# Editing a minibinder against a RES family NAD+ phosphorylase

The target is a RES family NAD+ phosphorylase from Spirosomataceae.

Target sequence: MLLYRIADNRFAGDLSGTGGLFVSGRWHRQGTRIVYLASSVPLAMLEVLVHTPRRPEGRSLVTVELPDSASVLTVNPDALPKNWRSFPYIDELADMTEQWIAEGKTWLFKIPSAPCPTEFNYLLNPLHQEHSTLRIVSIDPYSFDERLK

Starting minibinder: QKRKNYTPEQRKERRERALKARKVFIEKALAYQKDPSDENSDKFYDAAIAYAELVDGAPPLSDKEAAIVASFIQ

A model of the two together, with the target as the first chain:
Amino acid sequence: MLLYRIADNRFAGDLSGTGGLFVSGRWHRQGTRIVYLASSVPLAMLEVLVHTPRRPEGRSLVTVELPDSASVLTVNPDALPKNWRSFPYIDELADMTEQWIAEGKTWLFKIPSAPCPTEFNYLLNPLHQEHSTLRIVSIDPYSFDERLK
Amino acid sequence: QKRKNYTPEQRKERRERALKARKVFIEKALAYQKDPSDENSDKFYDAAIAYAELVDGAPPLSDKEAAIVASFIQ
């Protein structure tokens, strides 16, 4: 299974969840080692574009491969709070993620994308034993089409 | 994930180190934002890794500080 991330060039090879230690996101509180990966390159692009005020520069496309046997917990989108896509973020999503981490049963947490809720992103627990099976296929310089921002 | 069991004296020492590392991390983030050279990018990343080891000893970033670093690490 191939998953994707568009990241700052210096952080592109860091899949240990360093960023989650410093800043919170929709699905995590600050202090959490966590990795967000998109199911497709266009979705990875969309996730970056909604968080930046200008067209991003200094980015790399990270392509990773996971074994087909990767353990996954899938969120049922219909079970989410009705306001799960809101900004500011609601606490309930971070609570779900913390419960998933604490249970420690799966390496992946498959979640709907807030900007594109018919598509899915994956949270990876970098402290899960299966994380050692992750393979970086490529890290390539990436630029956004000038019409996108 | 990692549980930490520190004595009161150890917590104080870690807090002091963490606050120093946090200050450097934010200073390097601001320098990189102002001048996005390779040198400043490397200094910011190095400061990020150094602070990551101590982050549990310091208060969270303010909303303004978080916004500065989020543009580089998300």

Every structure and outcome here was computed, and none was measured.

## 1. F25I

In the binder's first helix, F25 lay against target F22. Replacing it with isoleucine was predicted to diminish binding sharply. The variant had no reliable placement on the target, perhaps because a shorter, branched side chain could not reproduce the contact between two rings.

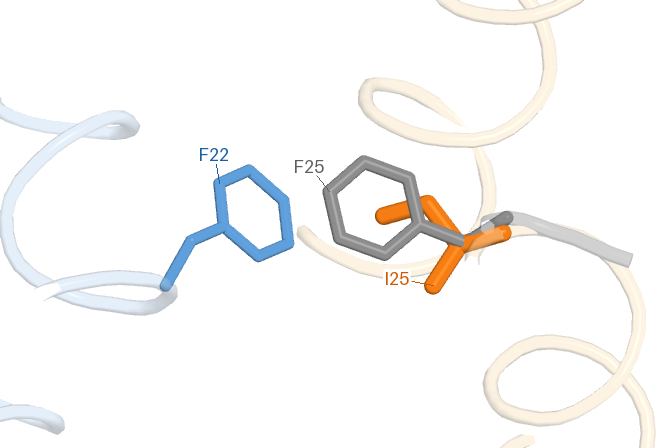
F25I near target F22, with the old side chain gray, the new one orange and target residues blue. Throughout, dashed lines are the polar contacts of just the one model drawn; the description keeps to bonds found in a majority of the models.

## 2. A48S

Binder A48, in the second helix, touched target F11 and F22. The predicted effect of serine was positive, and this became the best design so far. S48 kept both contacts, while binder Y45 added packing against target D14. Serine may have fitted a little more snugly, though no new hydrogen bond explained the gain.

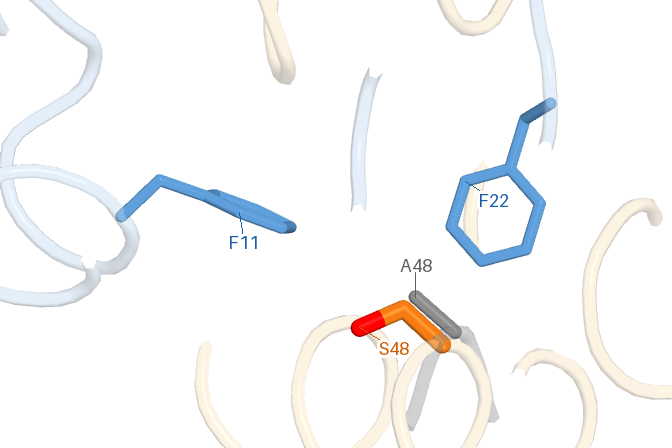
A48S beside target F11 and F22.

## 3. L61I

The binder's loop residue L61 also rested on target F22. Its isomer isoleucine was computed to be unfavorable. I61 only grazed target F22, V23 and Q30, and binder V55 lost contact with F22, suggesting that shape mattered as well as hydrophobicity.

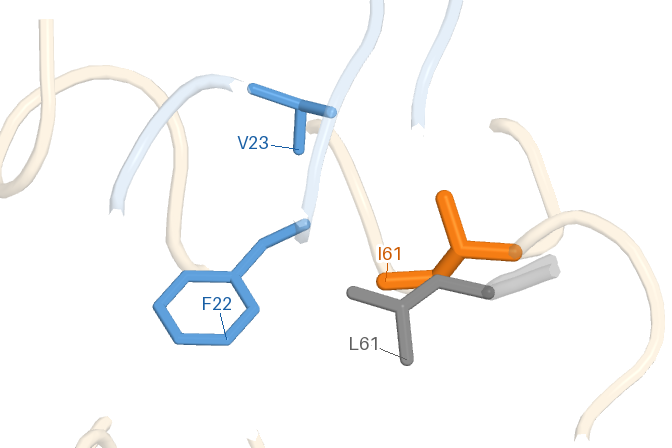
L61I with target F22 and V23.

## 4. Y45E

Binder Y45, in the second helix, lay across target R10, F11 and D14 and hydrogen-bonded to D14. The glutamate variant was predicted to bind far more weakly. Its position was uncertain, but the edit probably sacrificed ring packing and brought a negative charge near D14.

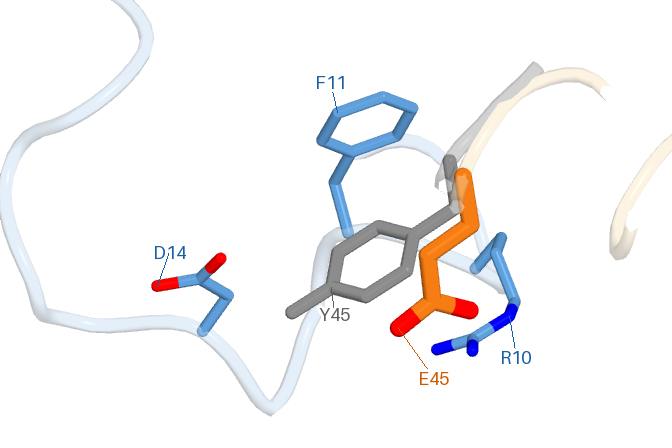
Y45E overlaid on the earlier pose, with target R10, F11 and D14.

## 5. S48D

Binder S48 sat against target F11 and F22. With aspartate there, the predicted effect was strongly negative. No dependable complex emerged, plausibly because burying a charge between hydrophobic rings is costly.

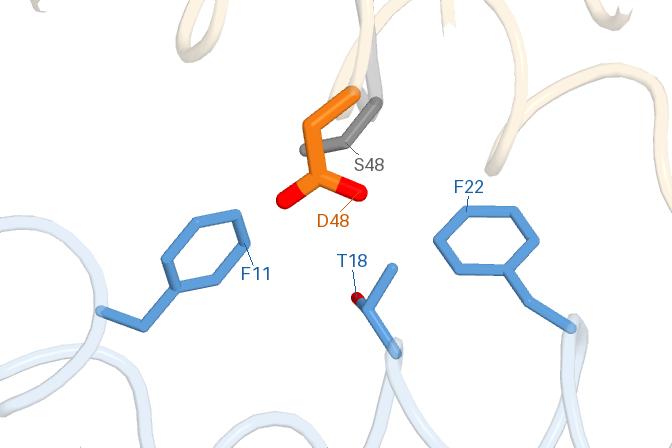
S48D overlaid on the earlier pose, with target F11, T18 and F22.

## 6. F44D, D46E, L61V and F72E

Binder F44 contacted target F11, and L61 contacted F22. Binder D46 brushed target R10, while F72, in the third helix, brushed D8 and F11. Together, the edits were computed to be highly unfavorable, leaving the binding geometry unresolved. Two new acids near F11 may have hurt, but no single edit could be blamed.

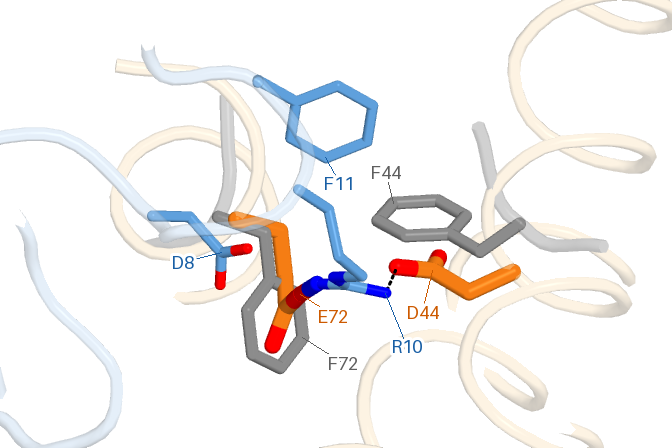
F72E and F44D near target D8, R10 and F11.

## 7. S41L, F44M, S48Y and Q74N

Binder S41 skimmed target R10, F44 met F11, and S48 met F11 and F22. The binder's terminal Q74 lightly touched target R5, I6 and A7. This combination was predicted to diminish binding greatly.

L41 packed against R10, M44 retained F11, and N74 grazed target V23. Y48 added contact with target T18 and a hydrogen bond to the G19 backbone, but binder F25 lost F22 and Y45 lost its packing against D14. The bulky tyrosine may have displaced its neighbors, although it was not tested alone.

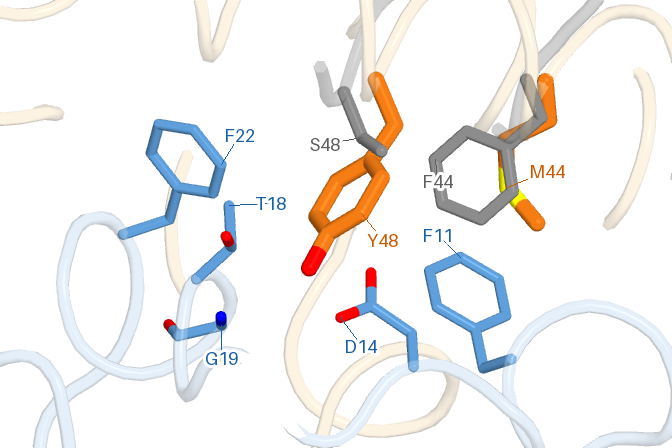
S48Y and F44M with target F11, D14, T18, G19 and F22.

## 8. I73V

In the binder's third helix, I73 nestled against target F11, G19, F22 and V23. Shortening it to valine was predicted to boost binding, and the edit joined A48S in the best design so far. V73 kept all those partners but V23, and binder V55 lost F22. The contacts did not explain the gain, though valine may have fitted more comfortably.

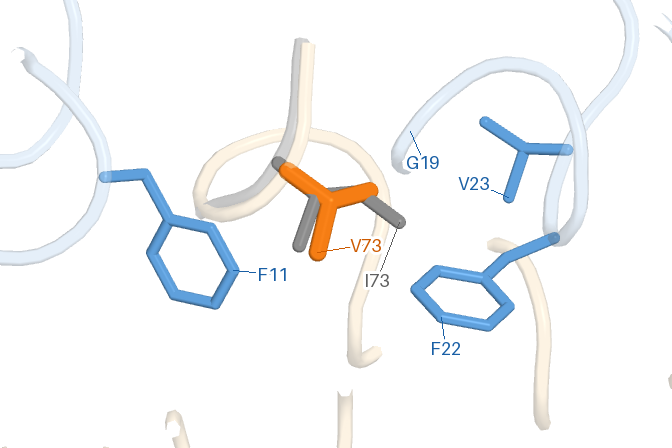
I73V among target F11, G19, F22 and V23.

## 9. L61D

Binder L61, still against target F22, became aspartate. The predicted effect was very negative, and the binder could not be placed with confidence. A short, charged side chain was probably a poor cover for the aromatic ring.

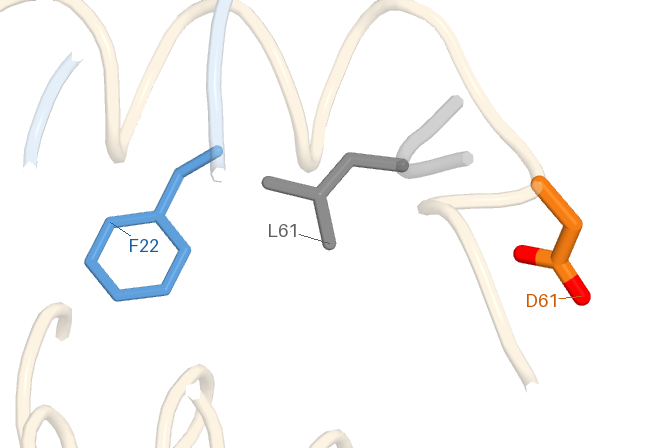
L61D overlaid on the earlier pose, with target F22.

## 10. K43A

Binder K43, in the second helix, had no lasting contact with the target. Alanine left predicted binding about the same and was not kept. A43 made no steady contact either, consistent with a position outside the interface.

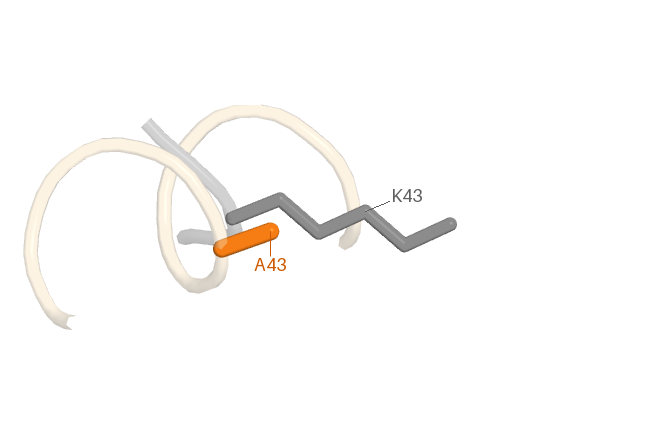
K43A, with no target residue close enough to draw.

## 11. S41Q, D42E, Y45W and F72H

Binder S41 grazed target R10, with which D42 formed a salt bridge. Y45 covered target R10, F11 and D14, and F72 skimmed D8 and F11. The variant was predicted to bind more weakly.

Q41 and H72 each hydrogen-bonded to D8, and E42 preserved the bridge. W45 kept tyrosine's packing partners but lost its hydrogen bond to D14. That loss may have outweighed the new bonds, though the edits could not be separated.

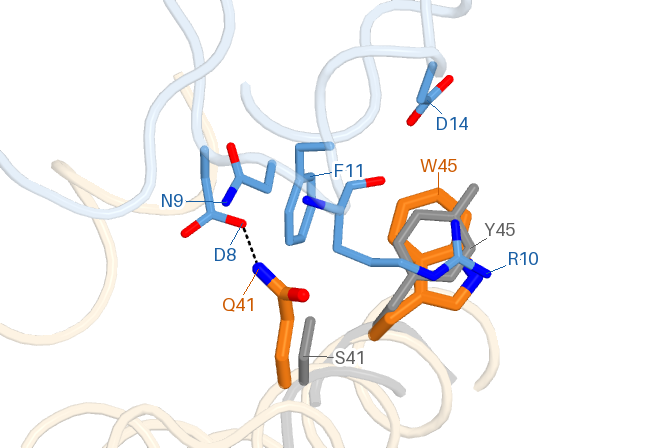
Y45W and S41Q with target D8, R10, F11 and D14.

## 12. A18G, P36R, I49L and Y51F

Binder A18, in the first helix, and P36, in a loop, had no steady target partners. In the second helix, I49 brushed target D14 and Y51 lay against F22. The set was computed to be favorable, and all four edits entered the best design so far.

R36 formed a salt bridge with target D8, while G18, L49 and F51 mirrored their predecessors' contacts. Binder V69 and A70 gained contact with target V23, and V73 lost F22 but made a backbone hydrogen bond to R5. The new charge pair was a plausible contributor, but no variant isolated it.

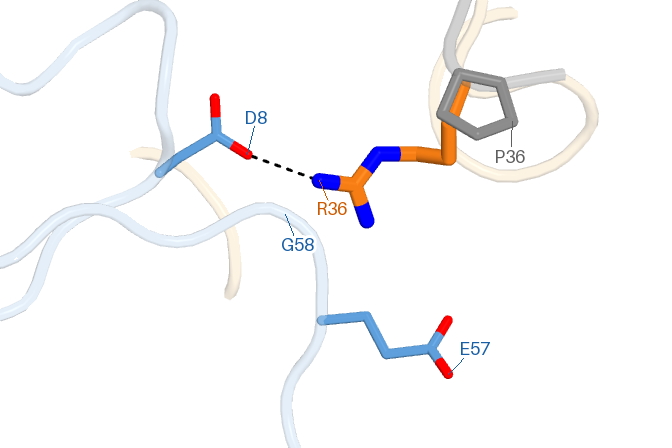
P36R near target D8, E57 and G58.

## 13. V73A

Binder V73 touched target F11 and G19, with its backbone bonded to R5. Trimming it to alanine was predicted to diminish binding. A73 made only glancing contact with all three, binder Q1 lost target T32, and Q74 lost its hydrogen bond to the target S24 backbone. Alanine seemed too small for a site where valine had outdone isoleucine.

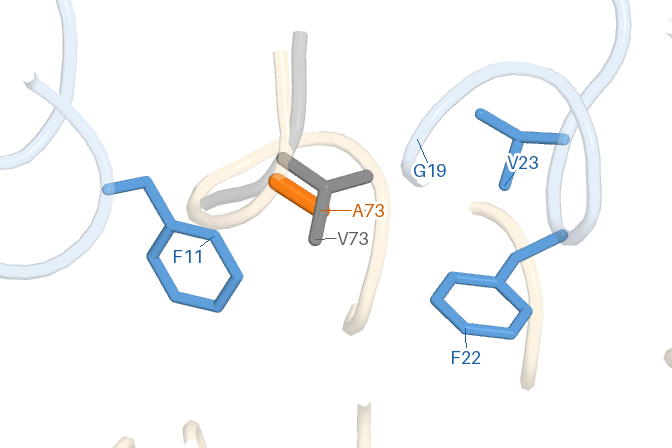
V73A among target F11, G19, F22 and V23.

## 14. Y32R, D42F, L61W and S71R

Binder Y32 hydrogen-bonded to target D8, D42 paired with R10, L61 touched F22, and the S71 backbone bonded to R59. Changing all four had a strongly negative predicted effect and yielded no trustworthy arrangement. Removing the acid opposite R10 and enlarging position 61 were both possible causes.

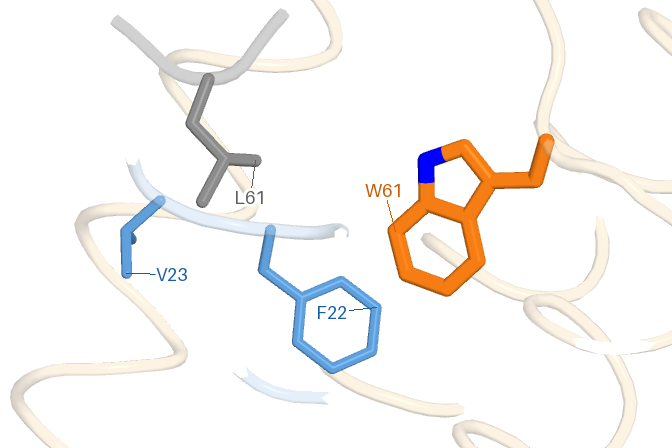
L61W overlaid on the earlier pose, with target F22 and V23.

## 15. F44I

Binder F44 leaned on target F11. Isoleucine was computed to be roughly neutral and was not carried forward. I44 retained F11, while nearby contacts shifted: binder F72 gained F11, V73 traded its bond to target R5 for contact with F22, and V69 lost V23. A ring appeared dispensable at this position.

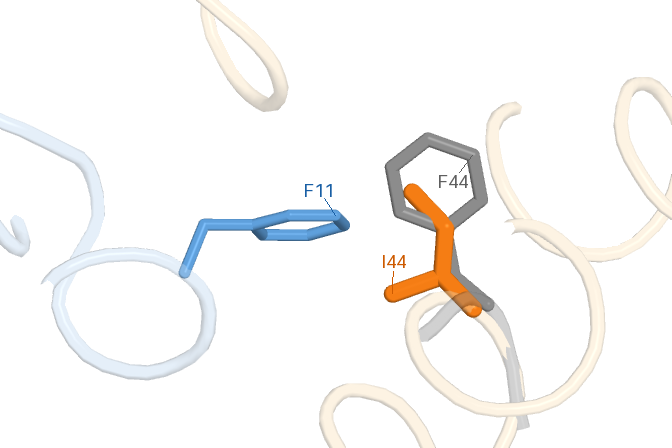
F44I beside target F11.

## 16. F25R

Binder F25, which lay against target F22, became arginine. This variant was predicted to bind much more weakly and found no well-defined position. With the isoleucine result, this suggested that neither a branched hydrophobe nor a long cation could replace the ring.

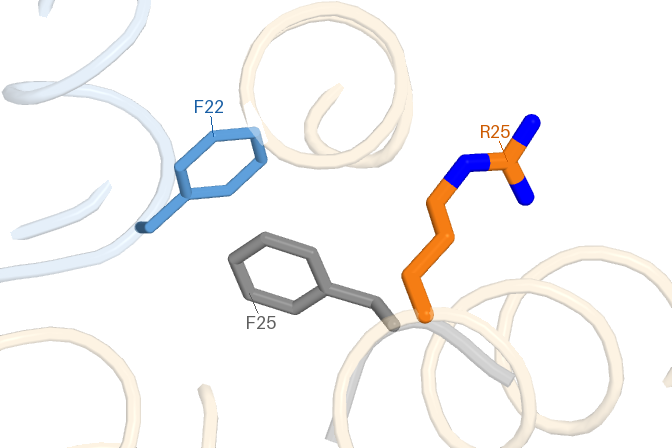
F25R overlaid on the earlier pose, with target F22.

## 17. S48W

Binder S48, against target F11 and F22, was enlarged to tryptophan. The predicted effect was negative. W48 also reached target T18 and G19, and binder Y32 and F72 gained contacts. However, binder D42 lost its salt bridge to target R10, and V69 and A70 lost V23. The large ring probably shifted the binder at the expense of existing interactions.

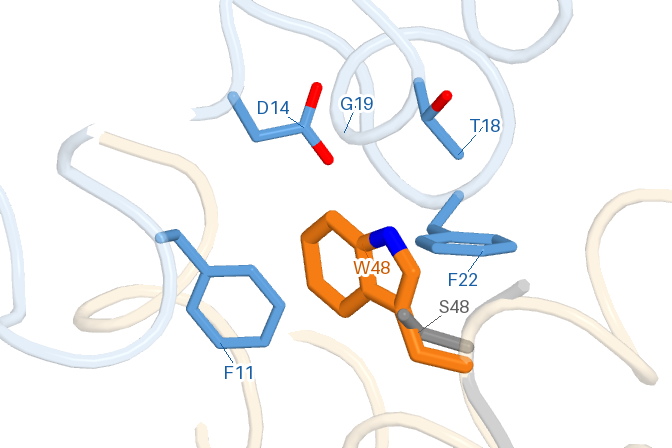
S48W with target F11, D14, T18, G19 and F22.

## 18. F72R

Binder F72 lightly touched target D8 and F11. Arginine was computed to be unfavorable. R72 formed a salt bridge with D8 but also approached the positively charged target R59. Binder V73 regained target F22, while V69 and A70 lost V23 and Q1 lost T32. Repulsion and lost packing likely outweighed the bridge.

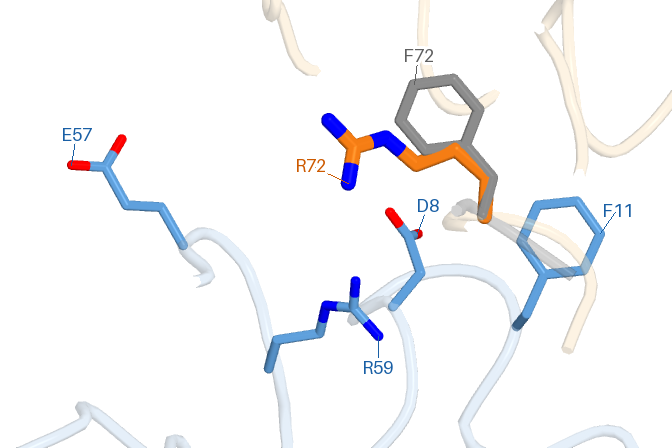
F72R with target D8, F11, E57 and R59.

## What the predictions favor

Variant 12 was the best overall, carrying A18G, P36R, A48S, I49L, Y51F and I73V. It had a confidently modelled interface and was predicted to bind far more tightly than the starting design.

Final sequence: QKRKNYTPEQRKERRERGLKARKVFIEKALAYQKDRSDENSDKFYDASLAFAELVDGAPPLSDKEAAIVASFVQ

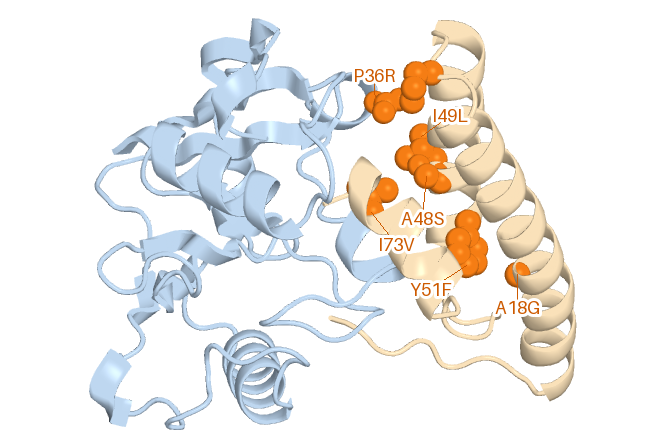
The final complex, with the target pale blue, the binder pale orange and the changed side chains as orange spheres.

The predictions favored closely fitted hydrophobic cover over target F11 and F22. On the binder, that meant phenylalanine at 25, leucine at 61, valine at 73 and a small, uncharged residue at 48, preferably serine. Position 44 accepted phenylalanine or isoleucine.

Around this core, they favored tyrosine at binder position 45, which both packed and hydrogen-bonded to target D14. The best design also paired binder D42 with target R10, and Y32 and R36 with target D8, though none of these three positions was tested alone.

The edits to avoid were charges at binder positions 25, 45, 48 and 61, isoleucine at 25 or 61, bulk at 48, alanine at 73, and arginine at 72, close to target R59.